Editing a minibinder against Arabidopsis SAUR24

The starting design is a 64-residue minibinder with two helices, and the prediction finds no reliable way to seat it on its target, the auxin-responsive protein SAUR24 from Arabidopsis thaliana. All structures and binding effects described here are computed, and none is measured.

Target sequence: MAFVRSLLGAKKILSRSTGAGSAAPKGFLAVYVGESQKKRYLVPVSYLNQPSFQALLSKSEEEFGFDHPMGGLTIPCPEDTFINVTSRLQ

Starting design: PPPATIEFDPTIKELRDTIAELYEMLRRNAGDREKARRILRAIRMFRRMLENMIREERRRRAAQ

Each mutant is made from the best design so far, called the incumbent, and is compared with it.

1. Changing arginine 38 to serine, in the binder's second helix, leaves the prediction as poor as before. A long, positively charged side chain becomes a short polar one, but neither version docks convincingly, so there are no trustworthy contacts to compare. The starting design remains the incumbent.

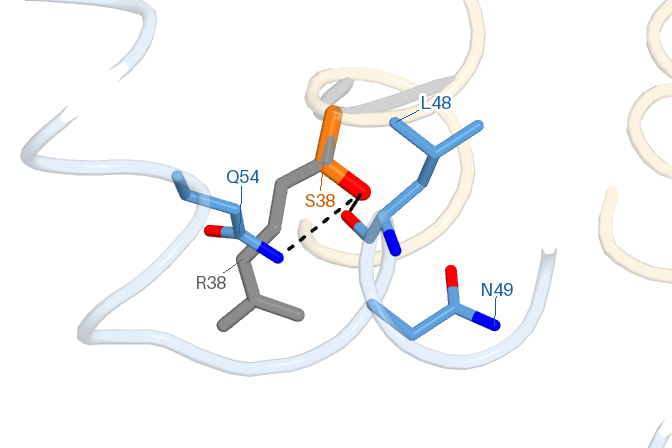
Arginine 38 (gray) to serine (orange) is shown near target Leu48, Asn49 and Gln54 (blue), with the old binder overlaid on the new pose. These views use one predicted model apiece and draw its polar contacts as dashes; the description keeps to bonds found in a majority of the models.

2. Alanine 42 to asparagine and phenylalanine 46 to methionine together bring no predicted improvement. The second helix gains an amide and trades a rigid ring for a flexible chain, yet the binder's placement stays uncertain. Neither edit is kept.

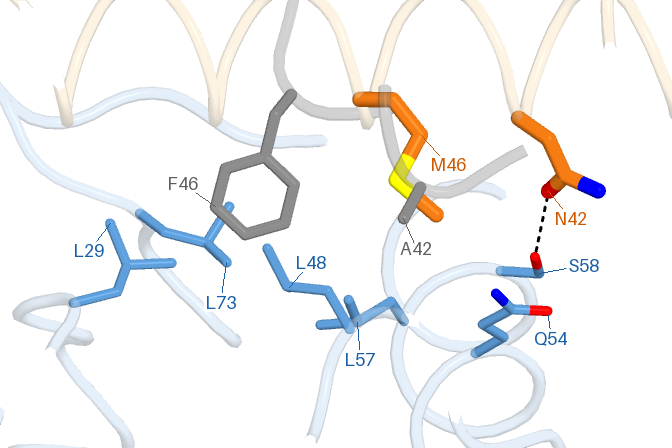
Alanine 42 to asparagine and phenylalanine 46 to methionine appear with target Leu29, Leu48, Leu57 and Leu73.

3. With leucine 22 to aspartate and arginine 41 to serine, the mutant scores as poorly as the incumbent. These edits, one on each helix, make the binder less positive without giving it a definite site, and both are dropped.

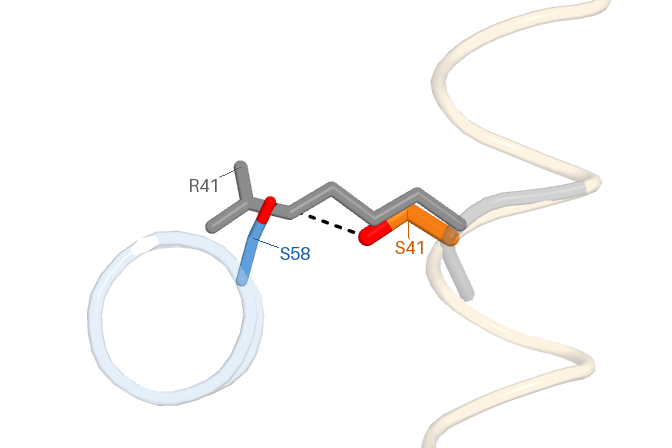
Arginine 41 to serine is shown beside target Ser58, with the old binder overlaid on the new pose.

4. Threonine 18 to leucine, paired with methionine 49 to tyrosine, has a neutral predicted effect. A more hydrophobic side chain on the first helix and an aromatic ring on the second offer surface to bury, but no dependable interface forms. The incumbent stands.

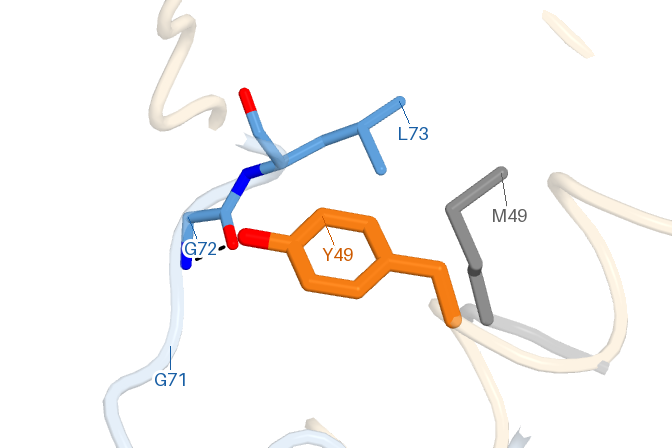
Methionine 49 to tyrosine is shown in an overlay near target Gly71, Gly72 and Leu73.

5. For leucine 15 to alanine with arginine 47 to glutamate, predicted binding stays equally poor. Trimming a first-helix side chain and reversing a second-helix charge leave the docking unresolved, so the pair is set aside.

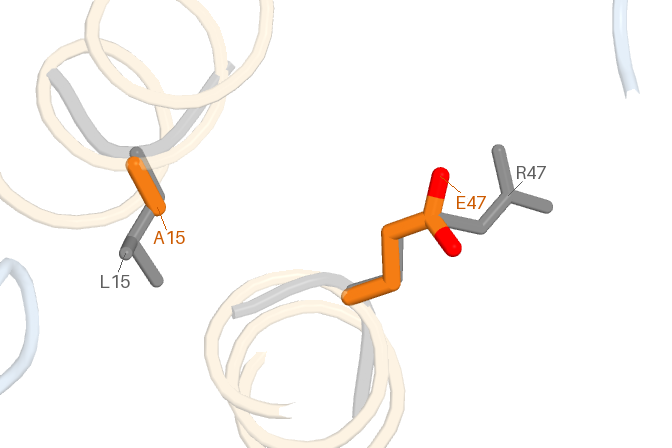
Leucine 15 to alanine and arginine 47 to glutamate are shown in an overlay, with no target residue close enough to draw.

6. Leucine 15 to valine scores level with the starting design. Valine retains more hydrophobic bulk than alanine does, but the binder again finds no settled position. Leu15 stays.

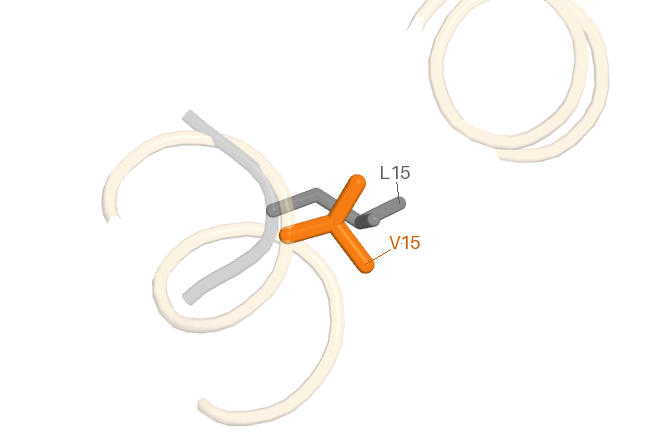
Leucine 15 to valine appears with the binders superimposed and no target residue in range.

7. Glutamate 21 to asparagine makes no difference to the poor prediction. Removing this negative charge from the first helix is not enough to establish an interface, and the edit is discarded.

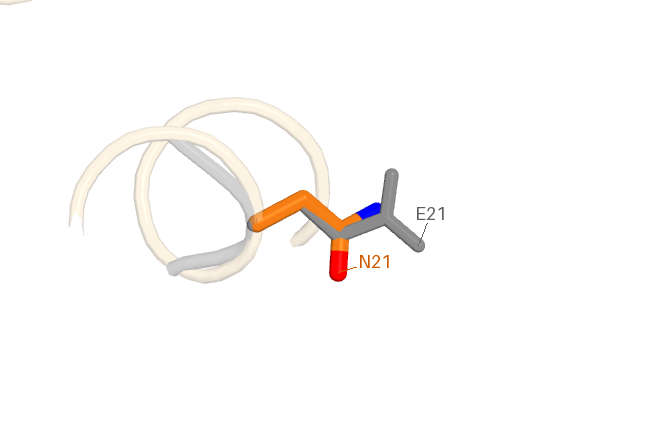
Glutamate 21 to asparagine is shown in an overlay, without any target residue near enough to include.

8. With isoleucine 39 to threonine and methionine 45 to arginine, predicted affinity rises sharply. The binder now has a credible pose, in which both second-helix positions meet the target. Thr39 hydrogen-bonds to target Asn49, while Arg45 lies against target Leu57 and Glu61 and forms a salt bridge with the latter. Polar groups need specific partners, so replacing two hydrophobic side chains may help single out one placement. Either edit or both could be responsible, and this mutant becomes the incumbent.

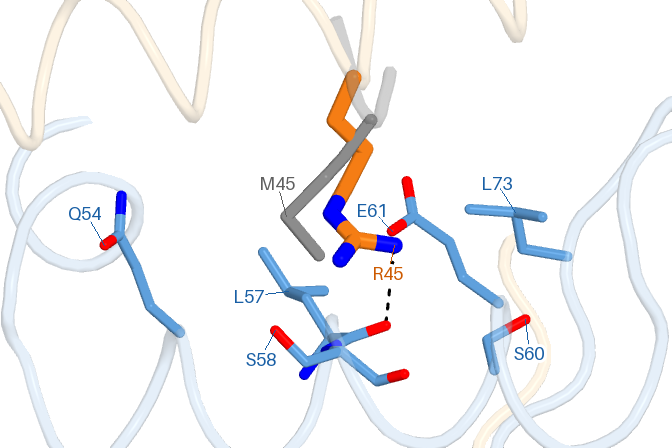
Methionine 45 to arginine is shown among target Gln54, Leu57, Ser58 and Glu61.

9. Phenylalanine 46 to methionine has a positive predicted effect. The ring on the second helix touches target Leu29 and Leu48, whereas methionine keeps only Leu48 and the pose shifts. Binder Thr11 now reaches target Gly72, while binder Met25 loses its packing against Asn49, and Arg45 its packing against Glu61. A flexible side chain may let the helices settle more comfortably on these leucines. The edit is carried forward. It gave no benefit in mutant 2, perhaps because that design lacked a stable pose or also carried Asn42.

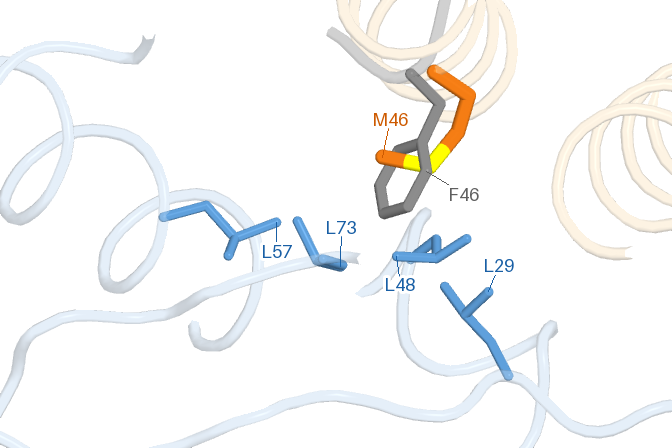
Phenylalanine 46 to methionine is shown with target Leu29, Leu48, Leu57 and Leu73.

10. The mutant combining threonine 11 to glutamate and methionine 49 to valine scores above the incumbent. On the first helix, position 11 exchanges its contact with target Gly72 for a hydrogen bond to target Tyr32. On the second, Val49 retains the contact with target Leu73 and adds Gly72, and binder Met46 now reaches Leu73 too. Compact valine plausibly allows a closer fit to this glycine-containing loop, though its contribution cannot be separated from the glutamate's. Both edits are kept.

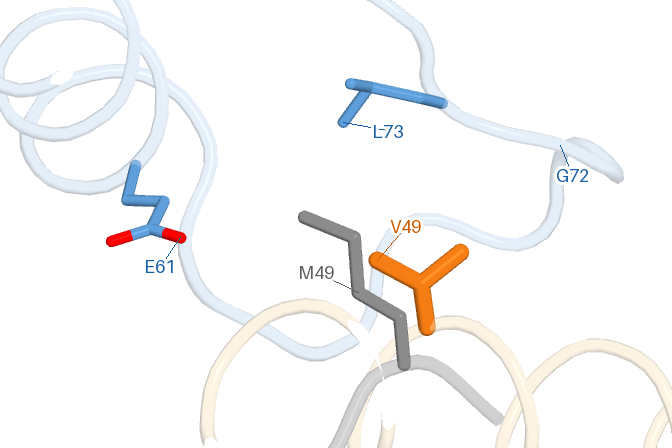
Methionine 49 to valine is shown near target Glu61, Gly72 and Leu73.

11. After lysine 35 to glutamate and asparagine 52 to serine, predicted affinity falls steeply. In the incumbent's second helix, Lys35 only grazes target Asn49, and Asn52 hydrogen-bonds to the backbone of target Phe66. The mutant no longer docks reliably at all. Serine may be too short to make that bond, or the charge reversal may be harmful. Both edits are rejected.

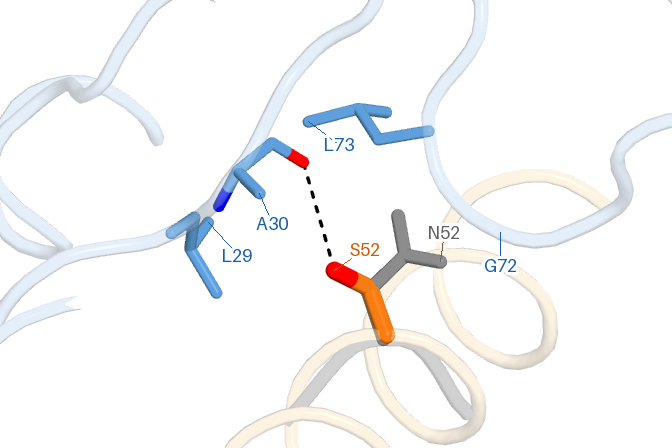
Asparagine 52 to serine appears in an overlay with target Leu29, Ala30, Gly72 and Leu73.

12. Glutamate 14 to isoleucine and arginine 45 to isoleucine leave predicted affinity about the same. On the first helix, position 14 loses a hydrogen bond to the backbone of target Ala24, but still rests on Ala24 and Leu29 and adds Ala23. Position 45 gives up its hydrogen bond to target Ser58 and salt bridge with Glu61, keeping Leu57 and adding Phe66. Elsewhere, binder Pro10 and Glu11 pick up target Gly21, while binder Arg48 leaves Phe66 and Met53 leaves Gly71 and Gly72. New packing may offset the lost polar bonds, and the salt bridge appears dispensable in this setting. The incumbent is retained.

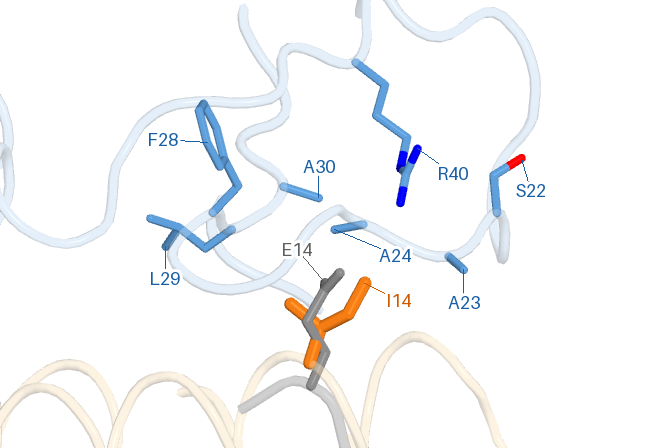
Glutamate 14 to isoleucine is shown beside target Ala23, Ala24, Phe28 and Leu29.

13. For threonine 18 to phenylalanine with asparagine 52 to methionine, the predicted effect is strongly negative. Thr18, on the first helix, sits against target Leu29 and Val45, but Phe18 lands on Asn49 and Gln54 in a different pose. Met52 lacks the hydrogen bond to target Phe66 and lies on Leu29, Gly71 and Gly72. The ring may be too bulky for the original site, or losing the amide may free the second helix to move. Neither edit is adopted.

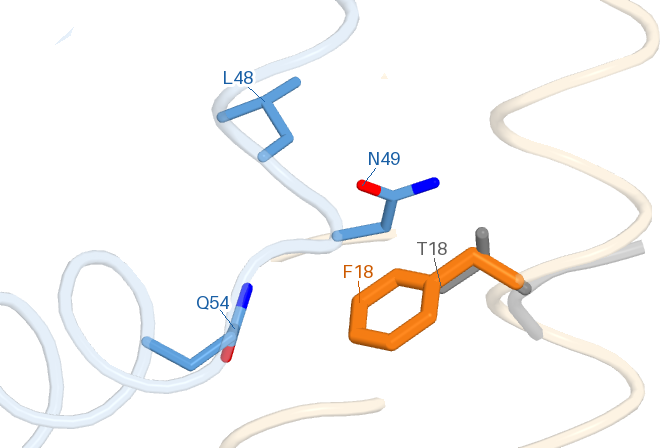
Threonine 18 to phenylalanine is shown near target Leu48, Asn49 and Gln54, with the old binder overlaid on the new pose.

14. Glutamate 56 to arginine scores roughly level with the incumbent. Glu56, late in the second helix, just brushes target Pro69. Arginine packs against that proline, forms a salt bridge with target Asp67 and hydrogen-bonds to the backbone of His68 and Pro69. Binder Arg45, Val49 and Asn52 also gain packing. On the first helix, however, Glu11 loses its bond to target Tyr32, and Glu14 and Thr18 lose target Leu29. Gains on one helix seem to cancel losses on the other, and Glu56 stays.

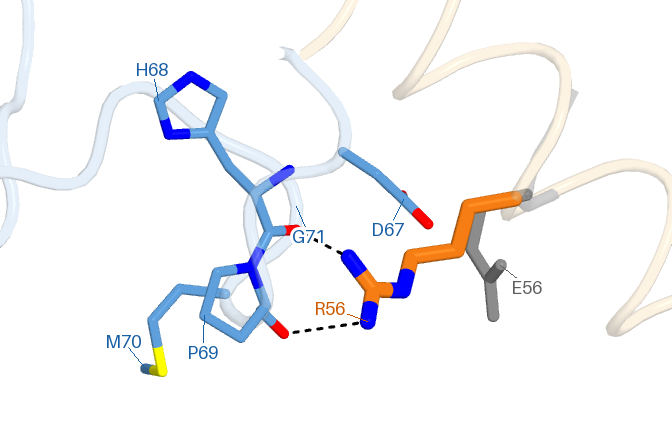
Glutamate 56 to arginine is shown with target Asp67, His68 and Pro69.

The best design is mutant 10, which has a confidently modelled interface and far higher predicted affinity than the start. It carries threonine 11 to glutamate, isoleucine 39 to threonine, methionine 45 to arginine, phenylalanine 46 to methionine and methionine 49 to valine.

Final design: PPPATIEFDPEIKELRDTIAELYEMLRRNAGDREKARRTLRAIRRMRRVLENMIREERRRRAAQ

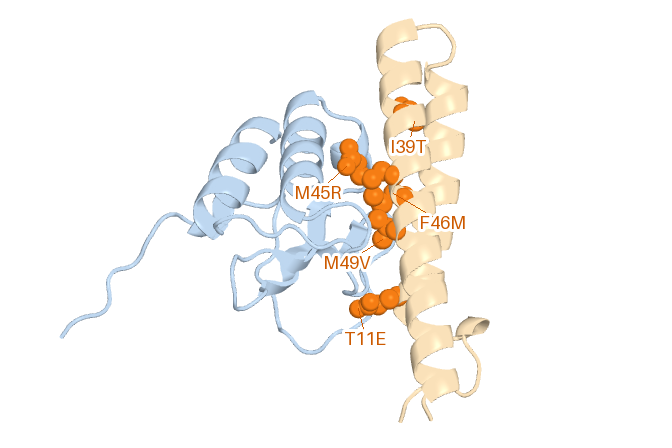
The final complex shows the target in pale blue and the binder in pale orange, with side chains that differ from the start as orange spheres.

The predictions favor a hydrophobic center built from side chains of modest size. Binder Thr18, Leu22, Ala42 and flexible Met46 cover the patch formed by target Leu29, Val45 and Leu48, while Val49 and Met53 fit against the target loop from Gly71 to Leu73.

Around that center, they favor polar groups with partners: binder Glu11 with target Tyr32, Arg38 and Thr39 with target Asn49, and Asn52 with the backbone of target Phe66. Position 45 suits a side chain that reaches target Leu57, either arginine or, alongside Ile14, isoleucine.

Replacing Asn52 looks risky, since both mutants that do so fare far worse, although their accompanying edits, a charge reversal at 35 and a large ring at 18, deserve the same caution. Extra contacts on one helix bring no clear predicted gain when they come with lost contacts on the other.